# Designing a minibinder for a SKP1-like protein

The target is a SKP1-like protein from Mesangiospermae.

Target sequence: MSTTKMVTLNSSDGESFEVEETVILQSQTIKHMIEDECADNGIPLPNVTAKILAKVIEYCKKHVEVDGQSTEEEELKNWDADFVKVDQATLFDLILAANYLNIKSLLDLTCQTVADMIKGKTPEEIRKTFNIKNDFTPEEEEEVRRENQWAFE

Starting binder sequence: RRRRRRRFRRRLRGNRRRFLAIWRKLFRVIYRQLREENRDGESEEELREEVAEYVDIIEFKLLERV

Computed backbone of the complex, before any changes:
């Protein structure tokens, strides 16, 4: 049993989580805060709710637990698959949290999950699935694409 | 009507840097899926344009939660 150093994380809705440092160092955002000595009185996470933060911590605990143990690779894949069996709102919130906290493996997992949801569907079918009304005219849709072309390539 | 569309465009542009890692990951994964399914012999440019439509929809959902 190694020395246990704890970090306090404060969610946007006021809940505090005590987490082992080794667990949350998977977040590059938090790692940098710890390296800059900005974690002494807890780290505020103003854009991550307690519900989502609990799930992020759950993910990080599982992945640090099996890190470097190849014999558990299949079990981890099955665990990840169950982990993302969540509603759409939670999935998108996890994407935002993984991006904000810079947890690459969680971002990869959640983005792949979204890609799986859209597989075999047209953009119009996906708009219906996500309850999005498209207000754009065809000309406005083309303008959005041109403005975003830099980011696609 | 037009104010809502203009506000959405400003939010999209302002969030591109914040979402760059999300955007790149989604684009790569969805592009790979569509290329594997390339039923109509679409060119790479046509596939990229189709991927952009999917990514725009997903970014719209992400903006709703910000």
């Amino acid at each position: 049993m190694s020395t246990t150093k704890m970090v306090t994380l404060n969610s946007s809705d006021g809940e505090s989580f005590e987490v082992e440092e080794t667990v949350i160092l998977q977040s590059q955002t938090i790692k940098h805060m710890i390296e800059d000595e900005c974690a002494d009185n807890g780290i505020p996470l103003p854009n991550v709710t307690a519900k989502i933060l609990a799930k992020v911590i759950e993910y990080c605990k599982k992945h640090v637990e099996v890190d470097g143990q190849s014999t558990e690779e299949e079990e981890l894949k099955n665990w990840d698959a169950d982990f993302v069996k969540v509603d759409q709102a939670t999935l998108f919130d996890l994407i935002l949290a993984a991006n904000y906290l810079n947890i690459k493996s969680l971002l990869d997992l959640t983005c792949q999950t979204v890609a799986d949801m859209i597989k075999g569907k047209t953009p119009e079918e996906i708009r219906k699935t996500f309850n999005i009304k498209n207000d754009f005219t065809p000309e406005e849709e083309e303008e959005v694409r041109r403005e975003n072309q830099w980011a696609f390539e | 009507r037009r104010r809502r569309r203009r506000r959405f465009r400003r939010r999209l542009r302002g969030n591109r840097r914040r979402f760059l890692a999300i955007w790149r990951k989604l684009f790569r994964v969805i592009y790979r899926q569509l290329r594997e399914e390339n039923r109509d012999g679409e060119s790479e440019e046509e596939l990229r344009e189709e991927v952009a439509e999917y990514v725009d929809i997903i970014e719209f959902k992400l903006l709703e939660r910000v």

Every structure and outcome here is computed, and none comes from a binding experiment.

## Helix 2 and the ends of helix 1

What does E37→D + L62→Y do to the starting binder?

It ranks far worse, and no reliable pose emerges. Binder L62 sits against target F92, I95 and L96, while loop residue E37 only grazes the target. Tyrosine may be too bulky for that hydrophobic patch, though this step cannot separate the two replacements.

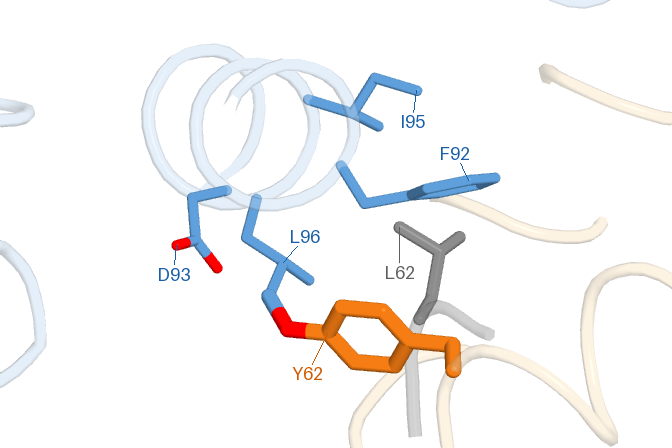
L62→Y beside target F92, D93, I95 and L96, with the old side chain gray, the new one orange and target residues blue. These views use one predicted model apiece and draw its polar contacts as dashes; some don't hold up in repeat predictions, and the text doesn't count them.

How does R1→S + Q33→V fare?

It is predicted to strengthen binding and becomes the parent sequence, the design that further replacements build on. Position 1 makes no lasting contact either way. Valine gives up Q33's hydrogen bond to the backbone of target A115 but packs against both A115 and K119, and binder E37 gains a hydrogen bond to the target's G120 backbone. A compact nonpolar group plausibly suits this end of helix 1.

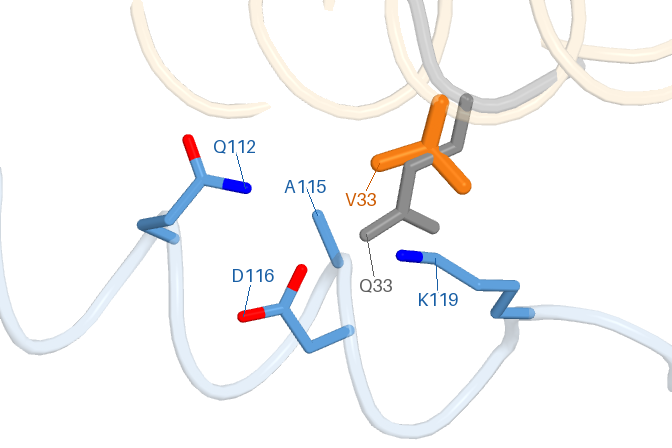
Q33→V near target Q112, A115, D116 and K119, with the old binder overlaid on the new pose.

Does R2→S + F60→E make a difference?

The ranking hardly moves, so the parent sequence stays. Neither position holds a steady contact before or after, which may explain why such different chemistry is tolerated.

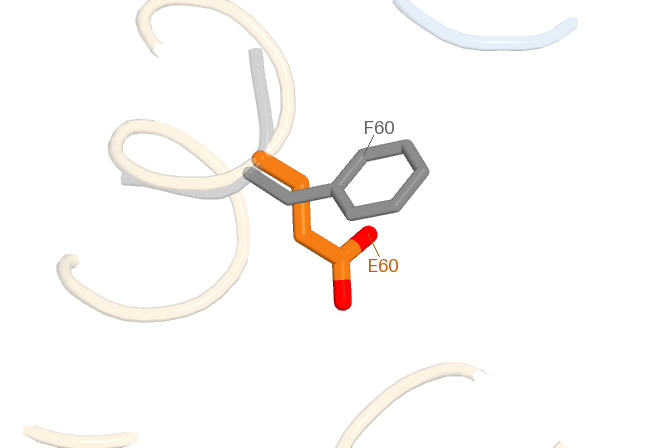
F60→E, with no target residue near enough to be drawn.

What happens with R4→E + L62→Q?

The design ranks much lower and has no dependable pose. R4 has no stable contact to lose, whereas glutamine puts a polar amide where leucine meets target F92, I95 and L96. That mismatch is the likelier cause.

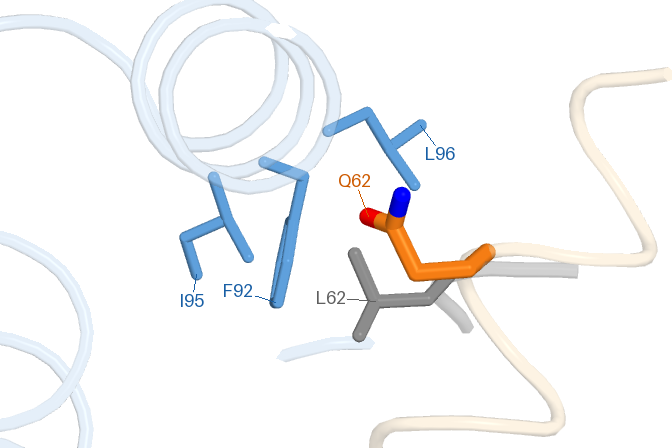
L62→Q overlaid on the earlier pose, beside target F92, I95 and L96.

## The start of helix 1 and the middle of helix 2

What comes of R5→F + F8→Y?

The pair ranks higher and is carried forward in the new parent sequence. Neither old residue engages the target steadily at this stage. Now F5 lies against target F136, E140, E143 and V144, and Y8 against F136 and V144. Binder R4 and R16 also gain salt bridges to target D135 and E147. The rings seem to anchor the start of helix 1 by covering nonpolar surface, though their separate shares are unknown.

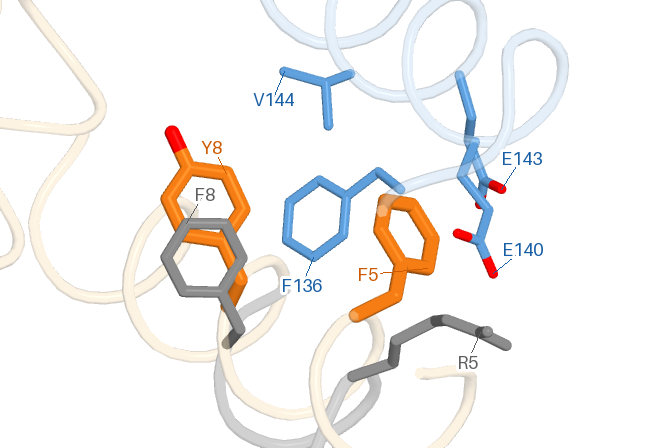
R5→F + F8→Y against target F136, E140, E143 and V144, with the old binder overlaid on the new pose.

And A52→D + I57→K?

This step is predicted to weaken binding greatly, leaving no trustworthy pose. In the parent sequence, A52 rests on target R145, and I57 on P123, R127 and I132. Lysine would bring positive charge near R127, and aspartate may crowd a spot that fits alanine. Either could be responsible.

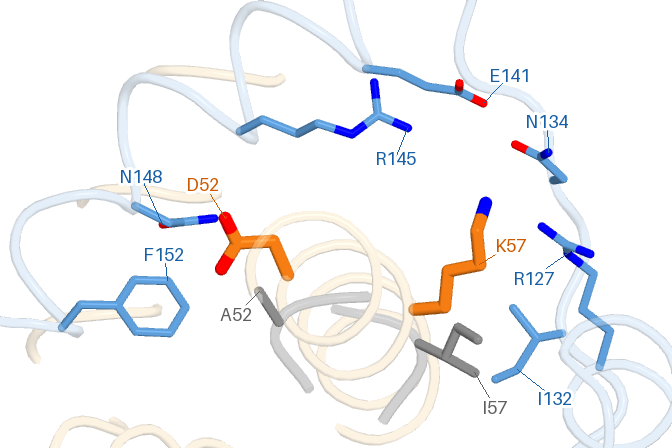
A52→D + I57→K near target R127, I132, R145 and N148.

Where does F5→Y + V29→L land?

It ranks about level with the parent sequence, which is retained. Y5 keeps the packing on target F136 and E140, loses V144, and hydrogen-bonds to E143 and the E140 backbone. L29 stays on target C111 while trading A115 for Q112. These exchanges appear to balance.

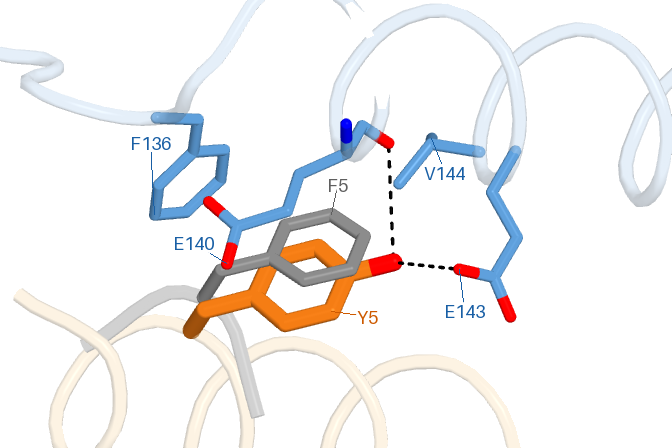
F5→Y beside target F136, E140, E143 and V144.

## Helix 2 along the target's F92 and P123 patches

What is the effect of K61→F + L62→F?

Predicted binding weakens. F61 still packs on target F92 and F130, but a phenyl ring cannot make lysine's hydrogen bond to the F130 backbone. F62 keeps target F92 and L96 while losing I95, suggesting that a flat ring fits less well than branched leucine.

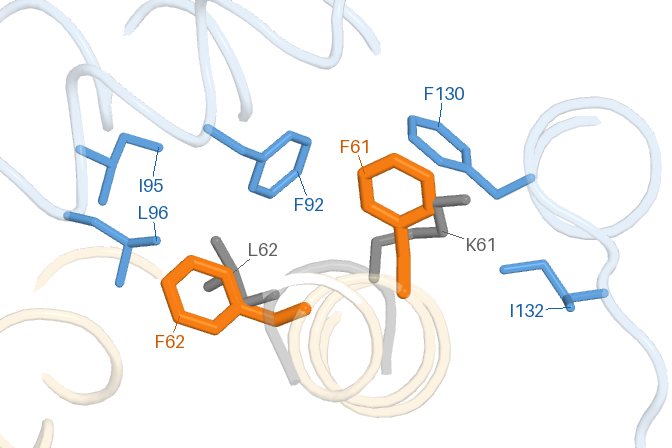
K61→F + L62→F among target F92, I95, L96, F130 and I132.

How does R24→A + R65→L compare?

It ranks worse. R24 only brushes target A151, but R65 packs on A89 and D93 and forms a salt bridge with D93. Leucine contacts target F92 and L96 instead, and that nonpolar packing apparently does not make up for the lost charge pair.

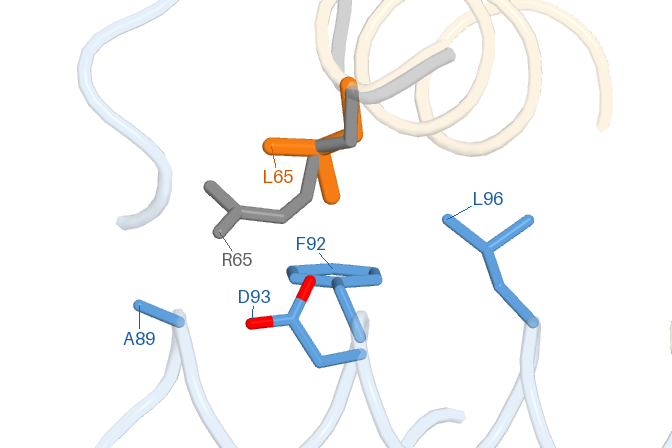
R65→L near target A89, F92, D93 and L96.

What about A21→E + L62→F?

This design ranks lower. Position 21 skims target N99 with either side chain, while F62 retains only L96 from leucine's patch. Both designs carrying F62 lose target I95 and binder R18's backbone hydrogen bond to target N99, which points to a poor fit for the ring.

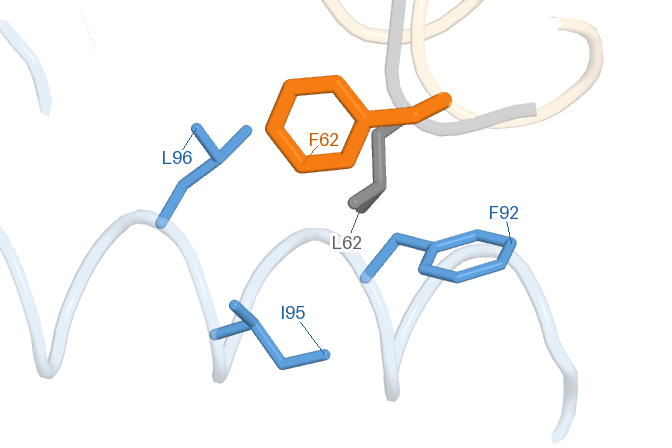
L62→F beside target F92, I95 and L96.

What follows from Y54→E + R65→F?

The ranking falls steeply, and the model finds no convincing pose. Y54 packs against target I118, K121, T122, P123 and I126 and hydrogen-bonds to the K121 backbone. Glutamate would put a charge into that largely nonpolar site, while F65 cannot pair with target D93. Both changes may contribute.

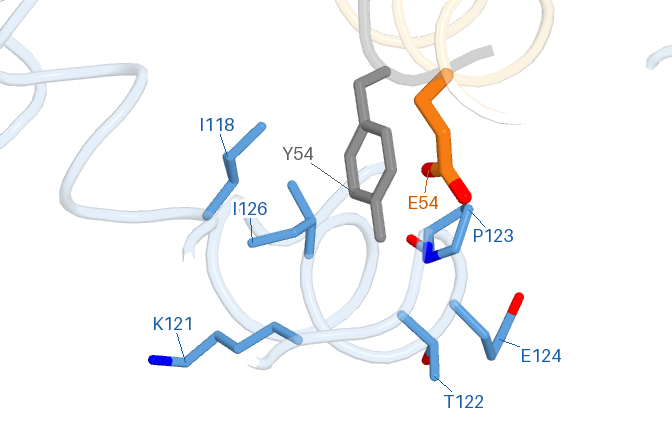
Y54→E overlaid on the earlier pose, near target I118, K121, P123 and I126.

## The target's C-terminal stretch and both binder helices

How does L12→Y + E37→N turn out?

It ranks below the parent sequence. L12 scarcely reaches target V144 and N148, whereas Y12 hydrogen-bonds to N148, W150 and the E147 backbone. However, binder R16 loses its salt bridge to target E147, and N37 lacks glutamate's hydrogen bond to the target's G120 backbone. The new bonds seem not to offset these losses.

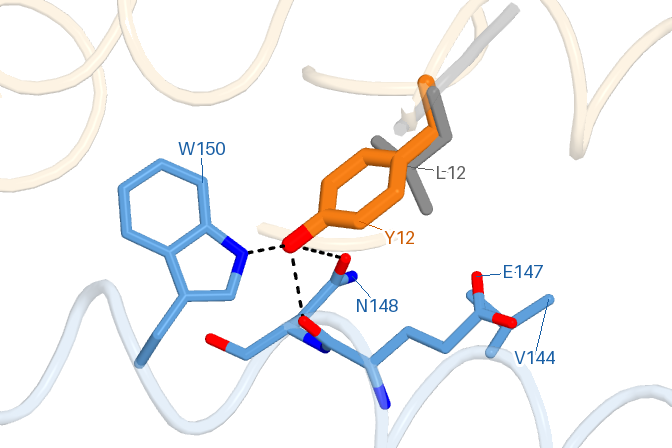
L12→Y near target V144, E147, N148 and W150.

What does F5→K + R48→F do?

It is expected to weaken binding. The pose shifts, and K5 leaves the target's F136 patch to graze W150. Binder Y8 also loses target V144, and R9 loses E143. Position 48 has no steady contact in either form, so the contacts do not show what part it plays.

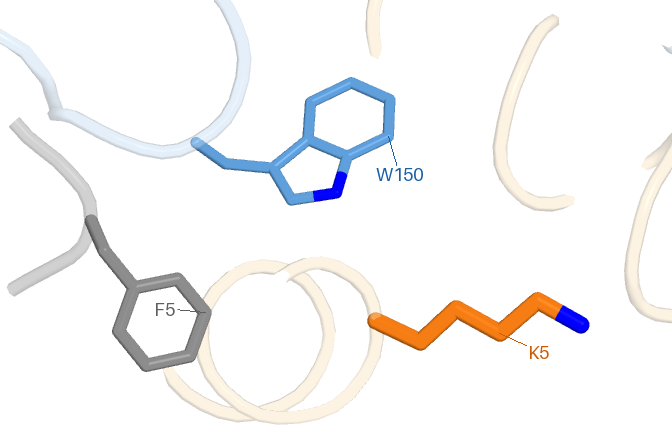
F5→K near target W150, with the old binder overlaid on the new pose.

What is the result of Y54→I + I57→V?

The design ranks worse. I54 keeps only target I118 and I126 and lacks the hydrogen bond to the K121 backbone, while V57 keeps only R127. Both remain hydrophobic, so lost reach and the missing hydroxyl are the likely costs.

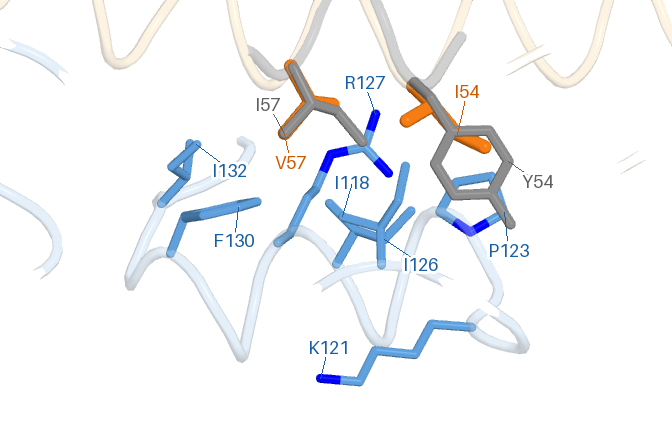
Y54→I + I57→V near target I118, K121, P123, I126, R127 and I132.

How does F5→K + E59→Q rank?

It is roughly even, and the parent sequence is kept. Here K5 stays by target F136, forming a salt bridge with E140 and a hydrogen bond to the D135 backbone. Q59 preserves the hydrogen bond to target N148. Lysine can apparently substitute for the ring when it finds these partners, so F5→K alone need not explain the earlier drop.

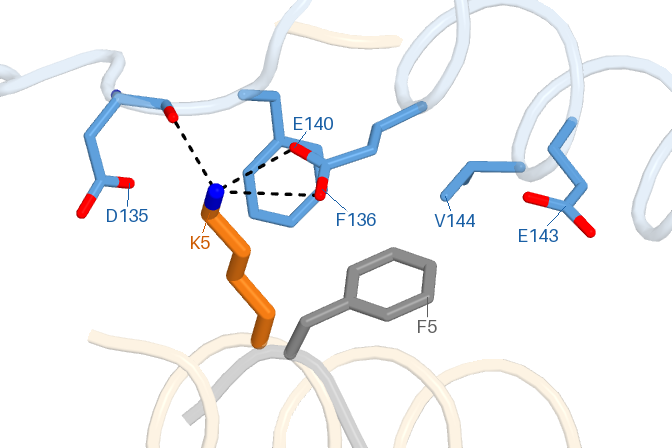
F5→K beside target D135, F136, E140, E143 and V144.

What happens with L12→Y + V55→A?

A large loss of binding is predicted. Y12 only brushes target N148, and A55 gives up valine's faint contact with F152. As in the other Y12 design, binder R16 loses its salt bridge to target E147. These modest changes do not account for the size of the drop.

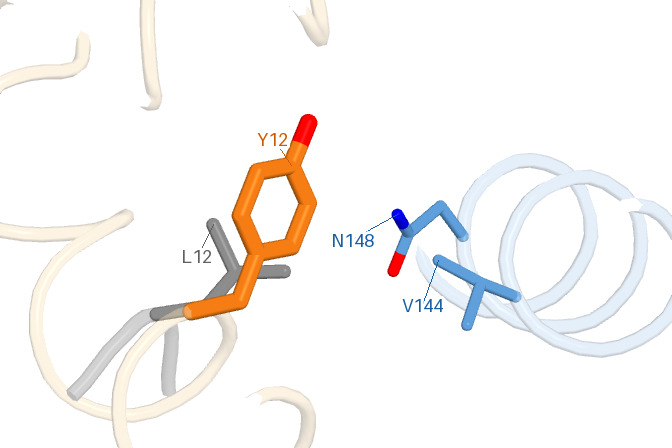
L12→Y near target V144 and N148.

And L62→Y + R65→Q?

It ranks far lower, with no reliable pose. Glutamine cannot form R65's salt bridge to target D93, and tyrosine brings bulk and a hydroxyl to the F92, I95 and L96 patch. Both Y62 designs lack a dependable pose, suggesting that tyrosine fits badly here.

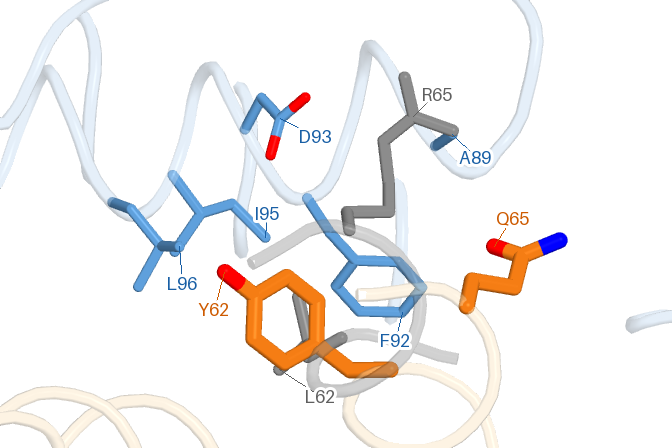
L62→Y + R65→Q near target A89, F92, D93, I95 and L96.

Where does E53→V + V66→N leave the design?

It ranks worse. V53 still packs on target P123 but cannot form glutamate's salt bridge with R127. At the binder's C terminus, polar N66 barely reaches target L96, where valine makes a nonpolar contact. Either loss could matter.

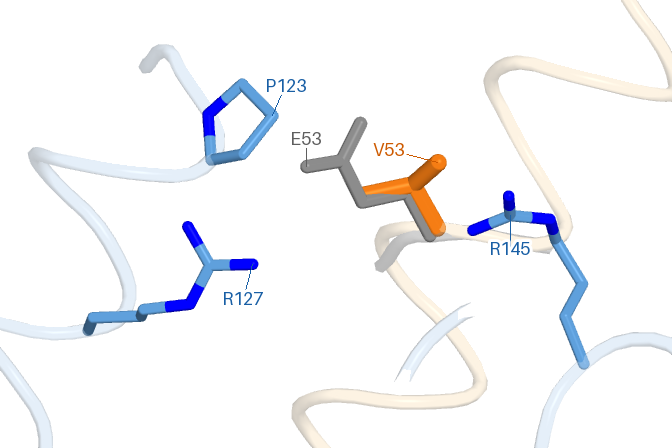
E53→V near target P123, R127 and R145.

## What the predictions favor

The best design carries R1→S + R5→F + F8→Y + Q33→V. It ranks higher than the start and has a confidently predicted interface.

Final binder sequence: SRRRFRRYRRRLRGNRRRFLAIWRKLFRVIYRVLREENRDGESEEELREEVAEYVDIIEFKLLERV

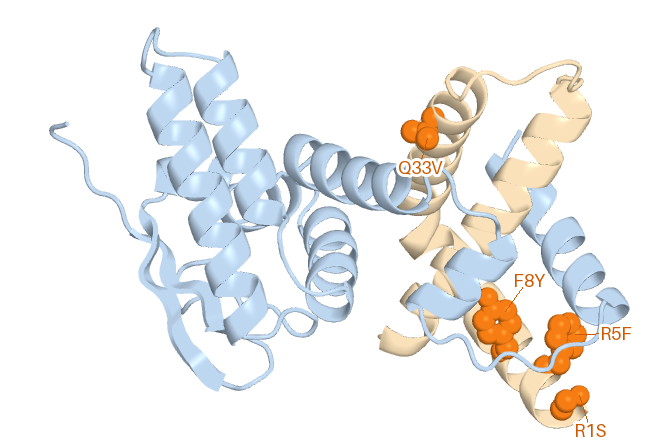
The final complex, with the target pale blue, the binder pale orange and side chains that differ from the start as orange spheres.

On helix 2, the predictions favor leucine at 62 against target F92, I95 and L96, tyrosine at 54 by I118 and P123, and isoleucine at 57. Around these they favor polar partners: binder E53 for target R127, K61 for the F130 backbone and R65 for D93.

On helix 1, they favor aromatics at 5 and 8 over target F136, although lysine at 5 can be tolerated, and a compact valine at 33. Binder F19, I22, W23, L26, F27 and I30 supply further hydrophobic packing, but no step tests them.

Because replacements come in pairs, single-position preferences remain inferences. The predictions argue against aromatic or polar residues at 62, smaller or charged ones at 54 and 57, tyrosine at 12, and giving up the salt bridges at 53 and 65.